Researcher: The target is a membrane-binding protein from Bacteroidales, with this sequence: MRVKSRLLCLIILLLGSISKIEAQKTLTKEELNDSTYTCRLDGVYVLMDKTRRTILSFKNGKKHGQWITFDKDLSFWVETFENGKRQGLFSSSTIYGGVFGYYDNDQKEGYWCEVEEGRGEEGNYHKGQRTGIWKCYNYSEERLWTGSYKRGLKDGVWICHESNHPEHILVKEIFRMGVLESSVTFED

The starting minibinder is: SEFKKEEVERMKLAVEINLAEVEDEMRKNKTPPGQKARGEYRDRLKGLIASLEELIEEIEEEEAQ

Structure prediction before any mutation:
């Protein structure tokens, strides 16, 4: 098979599927930050910013599709855009941990998992606010907190136990819309 | 090519490390709230690796000419 000498094909994740798209040209950071320039962009580009490389798309001058950034420290992150706004998958991965979740119209929405420096949290967002059941790990202390949020505030019963021994309840807290109403610590 | 082969190999390694971490978490944490989301993310990472492998092959073919 002969490959044309000008372009290599890049495959970009799009709405949970894989699309093969040829990169059109490179962008500088200055060009990307200039709205009078970006308003004309359409197609796939590569941003070269020091050690960072971003594979990105525009559609009719607006951010579009998945934007995938790599750095020399083996970190990478993905943002998904539709009509210039974050929409769909967000993820990041570093040597310190990782994050993945979803956006709807620039707001966190649905399932999120966030792990950083010996701690981890997972649960759902609605319109940028934590909602429903959340699990919060402290890996260094091997403790797991489980409880609920309502409109971004802790609400109801929060239980702390040893991560691998849910029967070993350590703390029980009761919140009412972000206000700690009571706290009981259990011995041993 | 806008990329050197070594850069693309490094990109692929970064994604492979994350894939291994996700697969490990899926074995350890089988609770329903996150397992479906982790599976979808795993599959996207596999697709990205395949894309980077194709790019490496194209670079190698150009260098061999």
């Amino acid at each position: 098979m002969r490959v044309k000498s000008r372009l290599l094909c890049l495959i970009i994740l799009l709405l949970g599927s894989i699309s093969k798209i040829e990169a059109q040209k490179t962008l500088t950071k200055e060009e990307l930050n200039d709205s009078t320039y970006t308003c004309r962009l359409d197609g796939v580009y590569v941003l070269m910013d020091k050690t960072r490389r971003t594979i990105l798309s525009f559609k009719n001058g607006k951010k579009h599709g998945q934007w995938i950034t790599f750095d020399k420290d083996l970190s990478f992150w993905v943002e998904t855009f539709e009509n210039g706004k974050r929409q769909g998958l967000f993820s990041s991965s570093t040597i310190y941990g990782g994050v993945f979740g979803y956006y709807d119209n620039d707001q966190k929405e649905g399932y999120w998992c966030e792990v950083e420096e010996g701690r981890g949290e997972e649960g759902n967002y609605h319109k940028g606010q934590r909602t429903g059941i959340w699990k919060c790990y402290n890996y260094s202390e091997e403790r797991l907190w489980t409880g609920s949020y309502k409109r971004g505030l802790k609400d109801g019963v929060w239980i702390c136990h040893e991560s691998n021994h849910p029967e070993h309840i350590l703390v029980k807290e009761i919140f009412r819309m972000g206000v700690l109403e009571s706290s009981v610590t259990f011995e041993d | 090519s806008e990329f050197k082969k070594e850069e693309v190999e490094r990109m692929k390694l970064a994604v492979e490390i994350n894939l291994a971490e996700v697969e490990d978490e899926m074995r350890k944490n089988k609770t329903p709230p996150g397992q479906k989301a982790r599976g979808e993310y795993r599959d996207r990472l596999k697709g990205l690796i395949a894309s980077l492998e194709e790019l490496i092959e194209e670079i190698e073919e150009e260098e061999a000419q």

Modeller: All structures and effects on binding here are computed predictions, not measurements.

Researcher: Would E to P at binder position 2 hurt its grip?

Modeller: No, predicted binding improves. In this loop, glutamate only grazes target T26 and M48, whereas proline rests against V46. A nonpolar ring plausibly suits that hydrophobic spot. P2 joins the parent sequence, on which each new candidate builds.

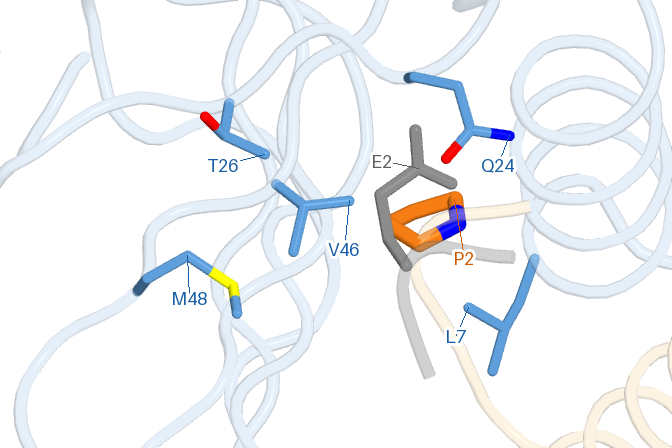
E to P at position 2, with the old side chain gray, the new one orange, and target residues including T26, V46 and M48 blue. Only one of the repeated predictions is pictured each time, with dashes for its possible hydrogen bonds; the discussion ignores those that don't recur across predictions.

Researcher: Does Y to L at position 41 favour or disfavour binding?

Modeller: Neither, by prediction, so Y41 stays. This helix 2 tyrosine contacts target L89, S91 and F100 and hydrogen-bonds to S91. Leucine retains only F100, but the pose shifts and binder E40 gains a hydrogen bond to target Y102, perhaps compensating.

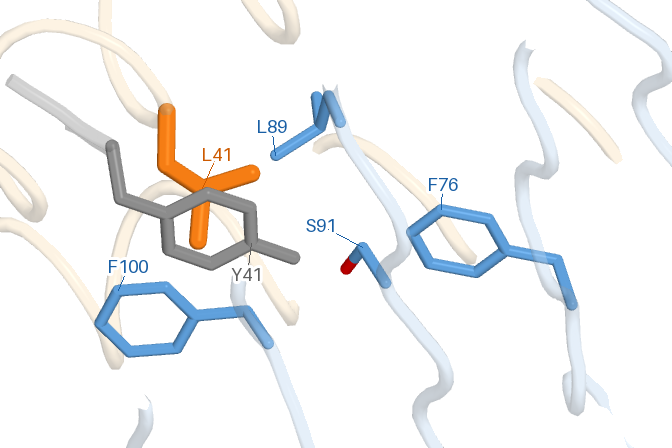
Y to L at position 41, with target L89, S91 and F100.

Researcher: Imagine the parent sequence with only G to F at position 34. How does affinity compare?

Modeller: Predicted affinity is far lower. The helix 2 glycine just brushes target Y111 and E122, and the phenylalanine candidate cannot be placed reliably. There may be no room for a ring.

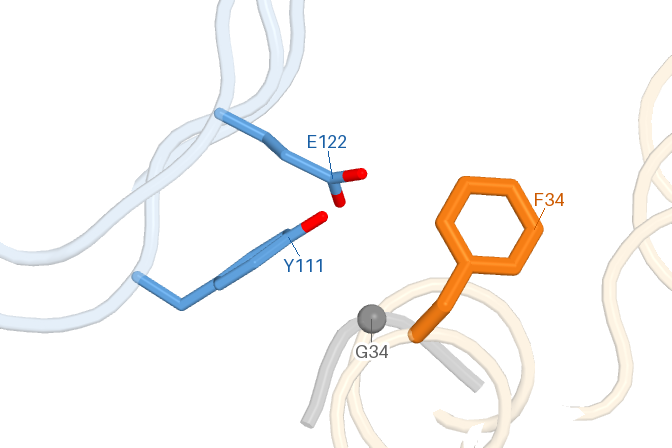
G to F at position 34, overlaid on the parent's pose, with target Y111 and E122.

Researcher: What does N to I at position 18 do to target engagement?

Modeller: It is expected to become far weaker. On helix 1, asparagine meets target F76 and S93; with isoleucine, the binding mode is uncertain. A branched, nonpolar side chain may suit the serine's surroundings poorly.

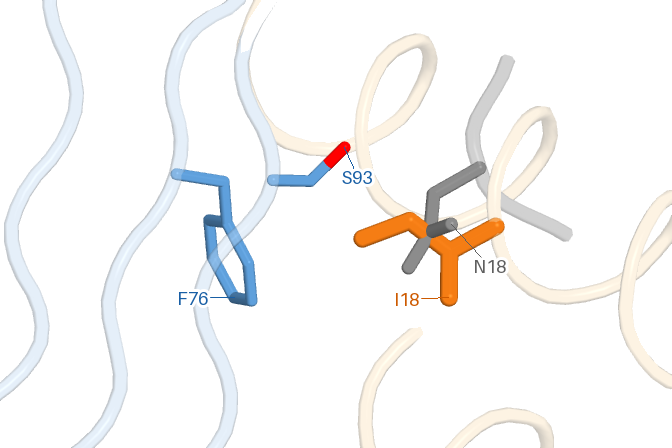
N to I at position 18, with target F76 and S93.

Researcher: Would G to V at position 34 loosen the binder's hold?

Modeller: Yes, predicted binding drops sharply, with no dependable pose. Even valine fares badly beside target Y111 and E122, suggesting that close approach requires glycine's small size.

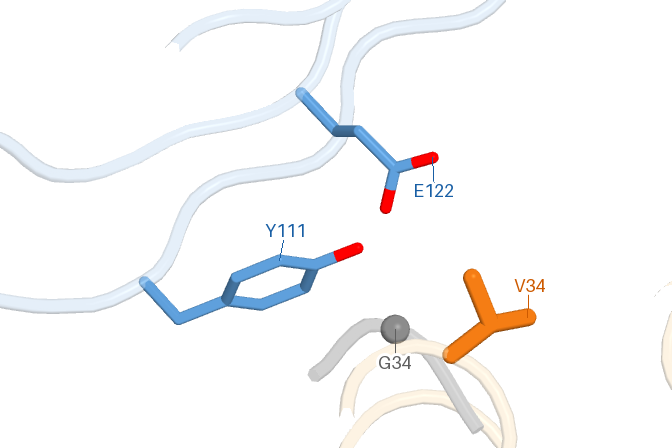
G to V at position 34, with target Y111 and E122.

Researcher: Is Y to K at position 41 favourable or unfavourable?

Modeller: Strongly unfavourable, in a prediction that leaves the complex unsettled. Lysine puts a charge where tyrosine lies against target L89 and F100. Since leucine is tolerated, hydrophobic character seems to matter more than the hydrogen bond to target S91.

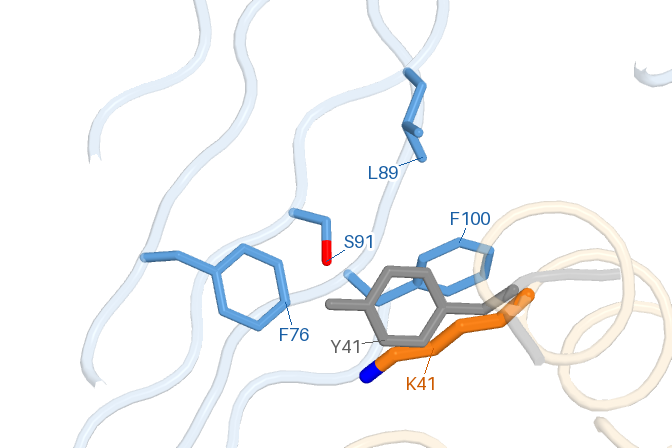
Y to K at position 41, with target L89, S91 and F100.

Researcher: Suppose the only mutation is M to L at position 11. Where does affinity stand?

Modeller: Far below the parent's, as modelled. Methionine reaches from helix 1 to target R53 and F70, while leucine yields no trustworthy arrangement. Both are hydrophobic, so methionine's reach and flexibility may be what counts.

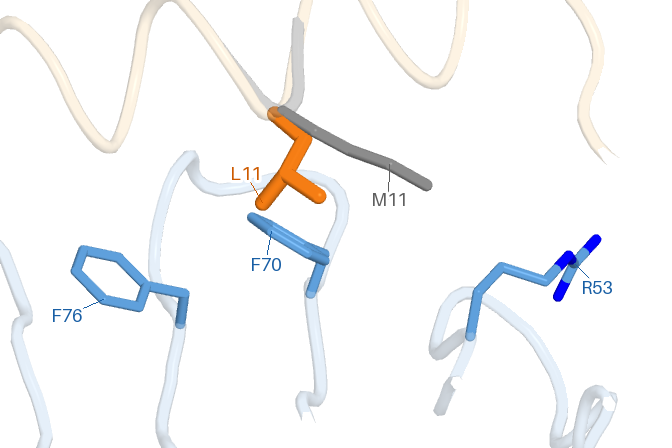
M to L at position 11, overlaid on the parent's pose, with target R53, F70 and F76.

Researcher: Predict the consequence of E to W at position 7.

Modeller: Much weaker engagement is expected. The helix 1 glutamate lightly touches target R53, and the tryptophan candidate has no convincing placement. Losing a complementary charge or adding bulk could be responsible.

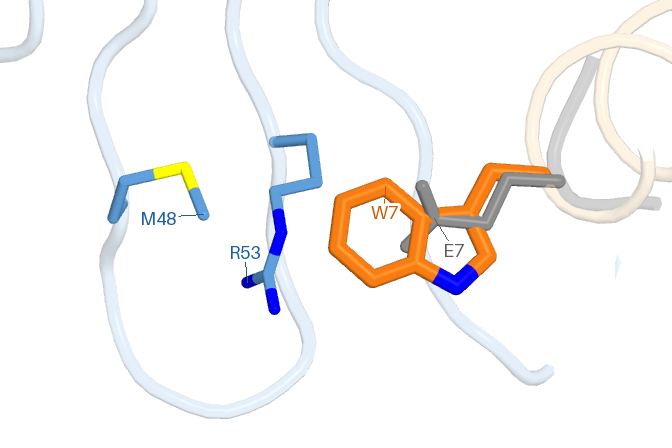
E to W at position 7, overlaid on the parent's pose, with target M48 and R53.

Researcher: Would V to M at position 15 hurt binding?

Modeller: Yes, predicted binding weakens. Valine on helix 1 nestles against target F70 and F76; methionine leaves the pose in doubt. Its longer chain may fit those rings less well.

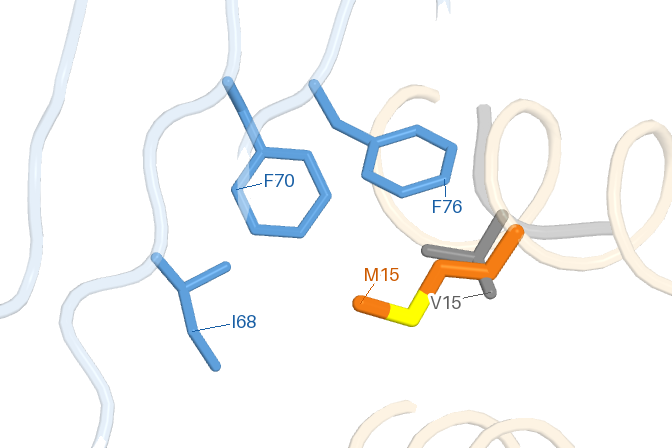
V to M at position 15, with target I68, F70 and F76.

Researcher: Does A to Y at position 37 help or hinder binding?

Modeller: It greatly hinders predicted binding, and no reliable complex emerges. Alanine on helix 2 already sits against target F100 and Y111, so tyrosine probably crowds them.

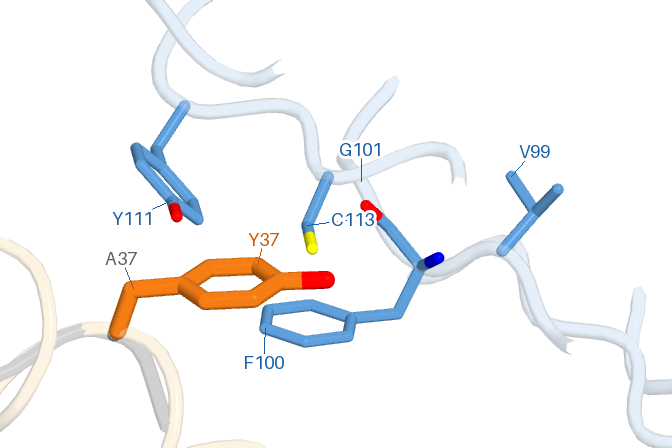
A to Y at position 37, overlaid on the parent's pose, with target F100 and Y111.

Researcher: Picture a candidate differing only by R to Y at position 38. How does its affinity compare?

Modeller: Predicted affinity is higher. The helix 2 arginine contacts target F100 and forms a salt bridge with E122. Tyrosine keeps F100, hydrogen-bonds to E122 and adds target C113, so it may improve packing while preserving a polar link. Y38 enters the parent sequence.

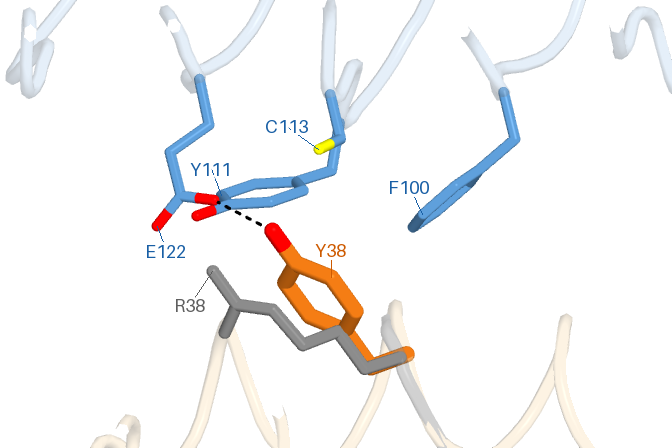
R to Y at position 38, with target F100, C113 and E122.

Researcher: What follows for engagement from N to R at position 18?

Modeller: It is predicted to weaken. The binder adopts a different pose, with arginine touching target L74 and hydrogen-bonding to the D73 backbone instead of meeting F76 and S93. Together with isoleucine's result, this suggests a preference for a compact polar residue, and N18 stays.

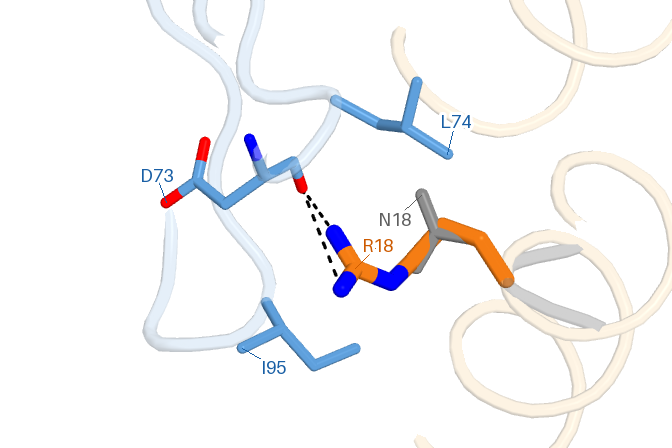
N to R at position 18, with the old binder overlaid on the new pose beside target D73 and L74.

Researcher: Would R to W at position 44 weaken the grip?

Modeller: No, predicted binding improves greatly. Arginine on helix 2 contacts target L89 and Y102, hydrogen-bonding to the latter. Tryptophan lies against target Q66, V78 and L89 and hydrogen-bonds to Q66, so its broad ring and NH seem well matched to this partly polar patch. The pose also shifts, bringing binder R10 against target K72 and L74. W44 is carried forward.

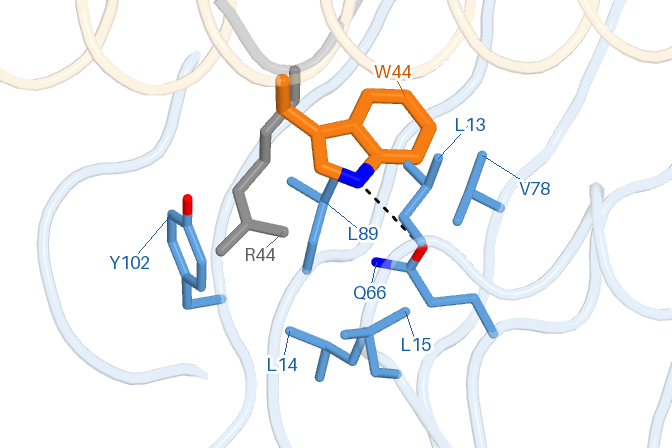
R to W at position 44, with target Q66, V78, L89 and Y102.

Researcher: Does E to N at position 58 favour or disfavour binding?

Modeller: It is predicted to do neither. Both residues lack a lasting target contact from this part of helix 2, which probably explains the indifference. The parent sequence keeps E58.

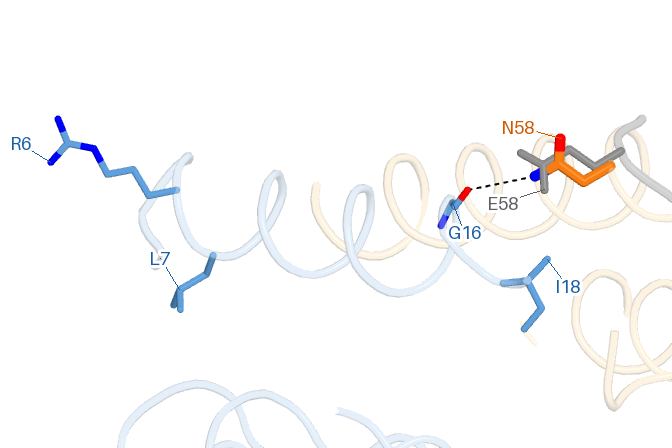
E to N at position 58, with target R6, L7, G16 and I18.

Researcher: Imagine changing only F to D at position 3. What happens to affinity?

Modeller: Computed affinity falls. The loop phenylalanine covers target V46, R53 and I55, while aspartate holds no steady contact, probably being too small and polar. The pose shifts and binder L55 meets target I12, without making up the loss.

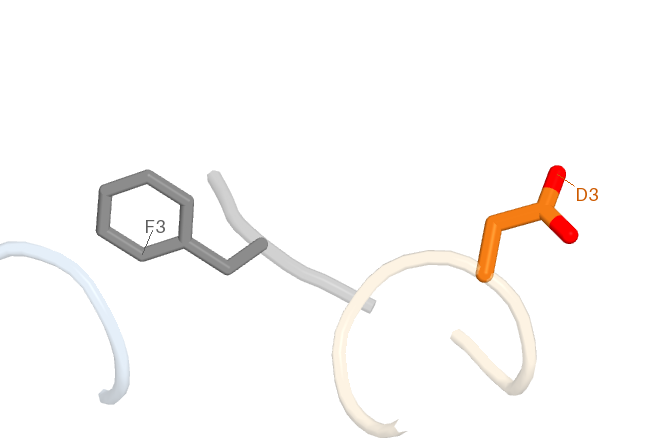
F to D at position 3, with the old binder overlaid on the new pose.

Researcher: Predict the effect of F to K at position 3 on engagement.

Modeller: Weaker engagement is expected. Lysine also loses the phenylalanine's contacts, so neither charge appears to replace the ring. In the shifted pose, binder K4, E54 and L55 touch target L15, L7 and I11 respectively, apparently to insufficient effect.

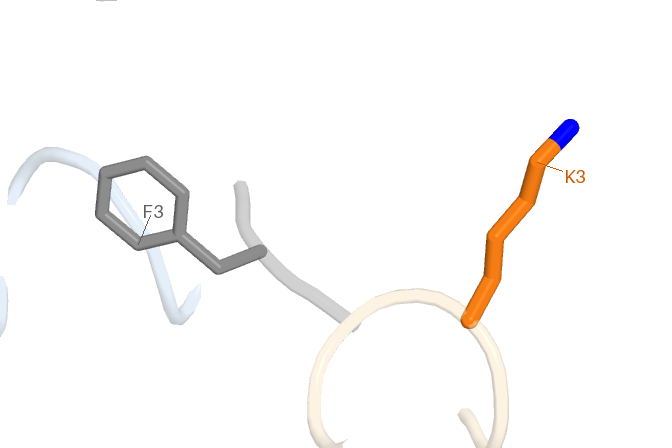
F to K at position 3, with the old binder overlaid on the new pose.

Researcher: Would F to Y at position 3 hurt the binder's hold?

Modeller: Yes, modelled binding weakens. Tyrosine retains target R53 but loses V46 and I55, perhaps because its hydroxyl is unwelcome near those hydrophobic residues. F3 stays.

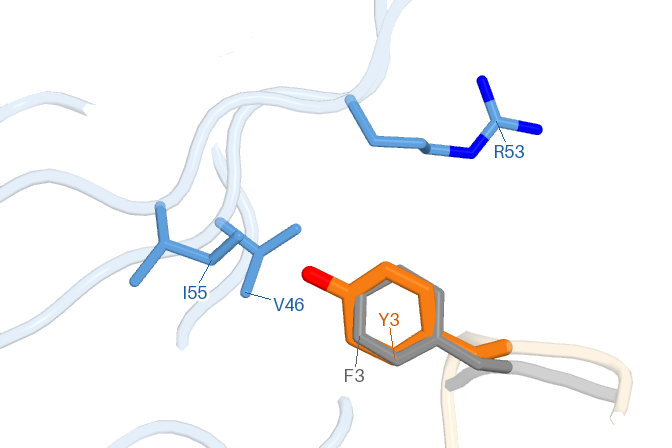
F to Y at position 3, with target V46, R53 and I55.

Researcher: Which candidate is best overall?

Modeller: The one combining E to P at position 2, R to Y at position 38 and R to W at position 44. It has a confidently modelled interface and far better predicted binding than the start: SPFKKEEVERMKLAVEINLAEVEDEMRKNKTPPGQKAYGEYRDWLKGLIASLEELIEEIEEEEAQ

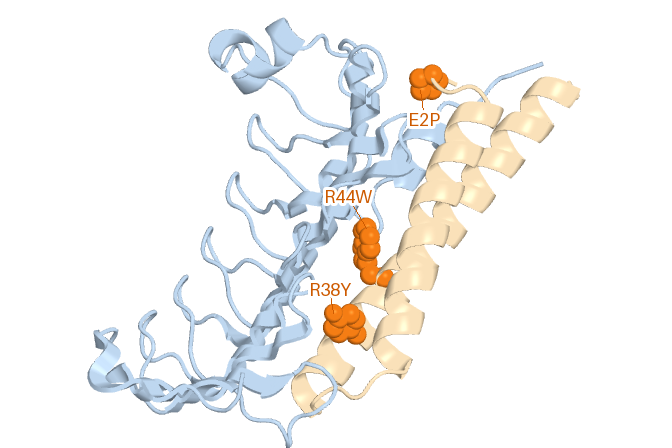
The final complex, with the target pale blue, the binder pale orange and side chains that differ from the start as orange spheres.

Researcher: What does this target want from a binder?

Modeller: The predictions favour hydrophobic packing across the target's strands, supported by polar contacts. On binder helix 2, that means tryptophan at 44 against target Q66, V78 and L89, tyrosine at 38 against target F100 and C113, and tyrosine or leucine, rather than lysine, at 41. Binder G34 and A37, near target Y111, are best left small.

Near the binder's N terminus, they favour proline at 2 and phenylalanine at 3, avoiding a charge or hydroxyl at the latter. Helix 1 does best with flexible M11 and compact V15 against target F70, polar N18 by target F76 and S93, and acidic E7, which forms a salt bridge with target R53 in the final model. Even conservative mutations at binder positions 11 and 15 cost predicted binding, so shape appears to matter as well as hydrophobicity.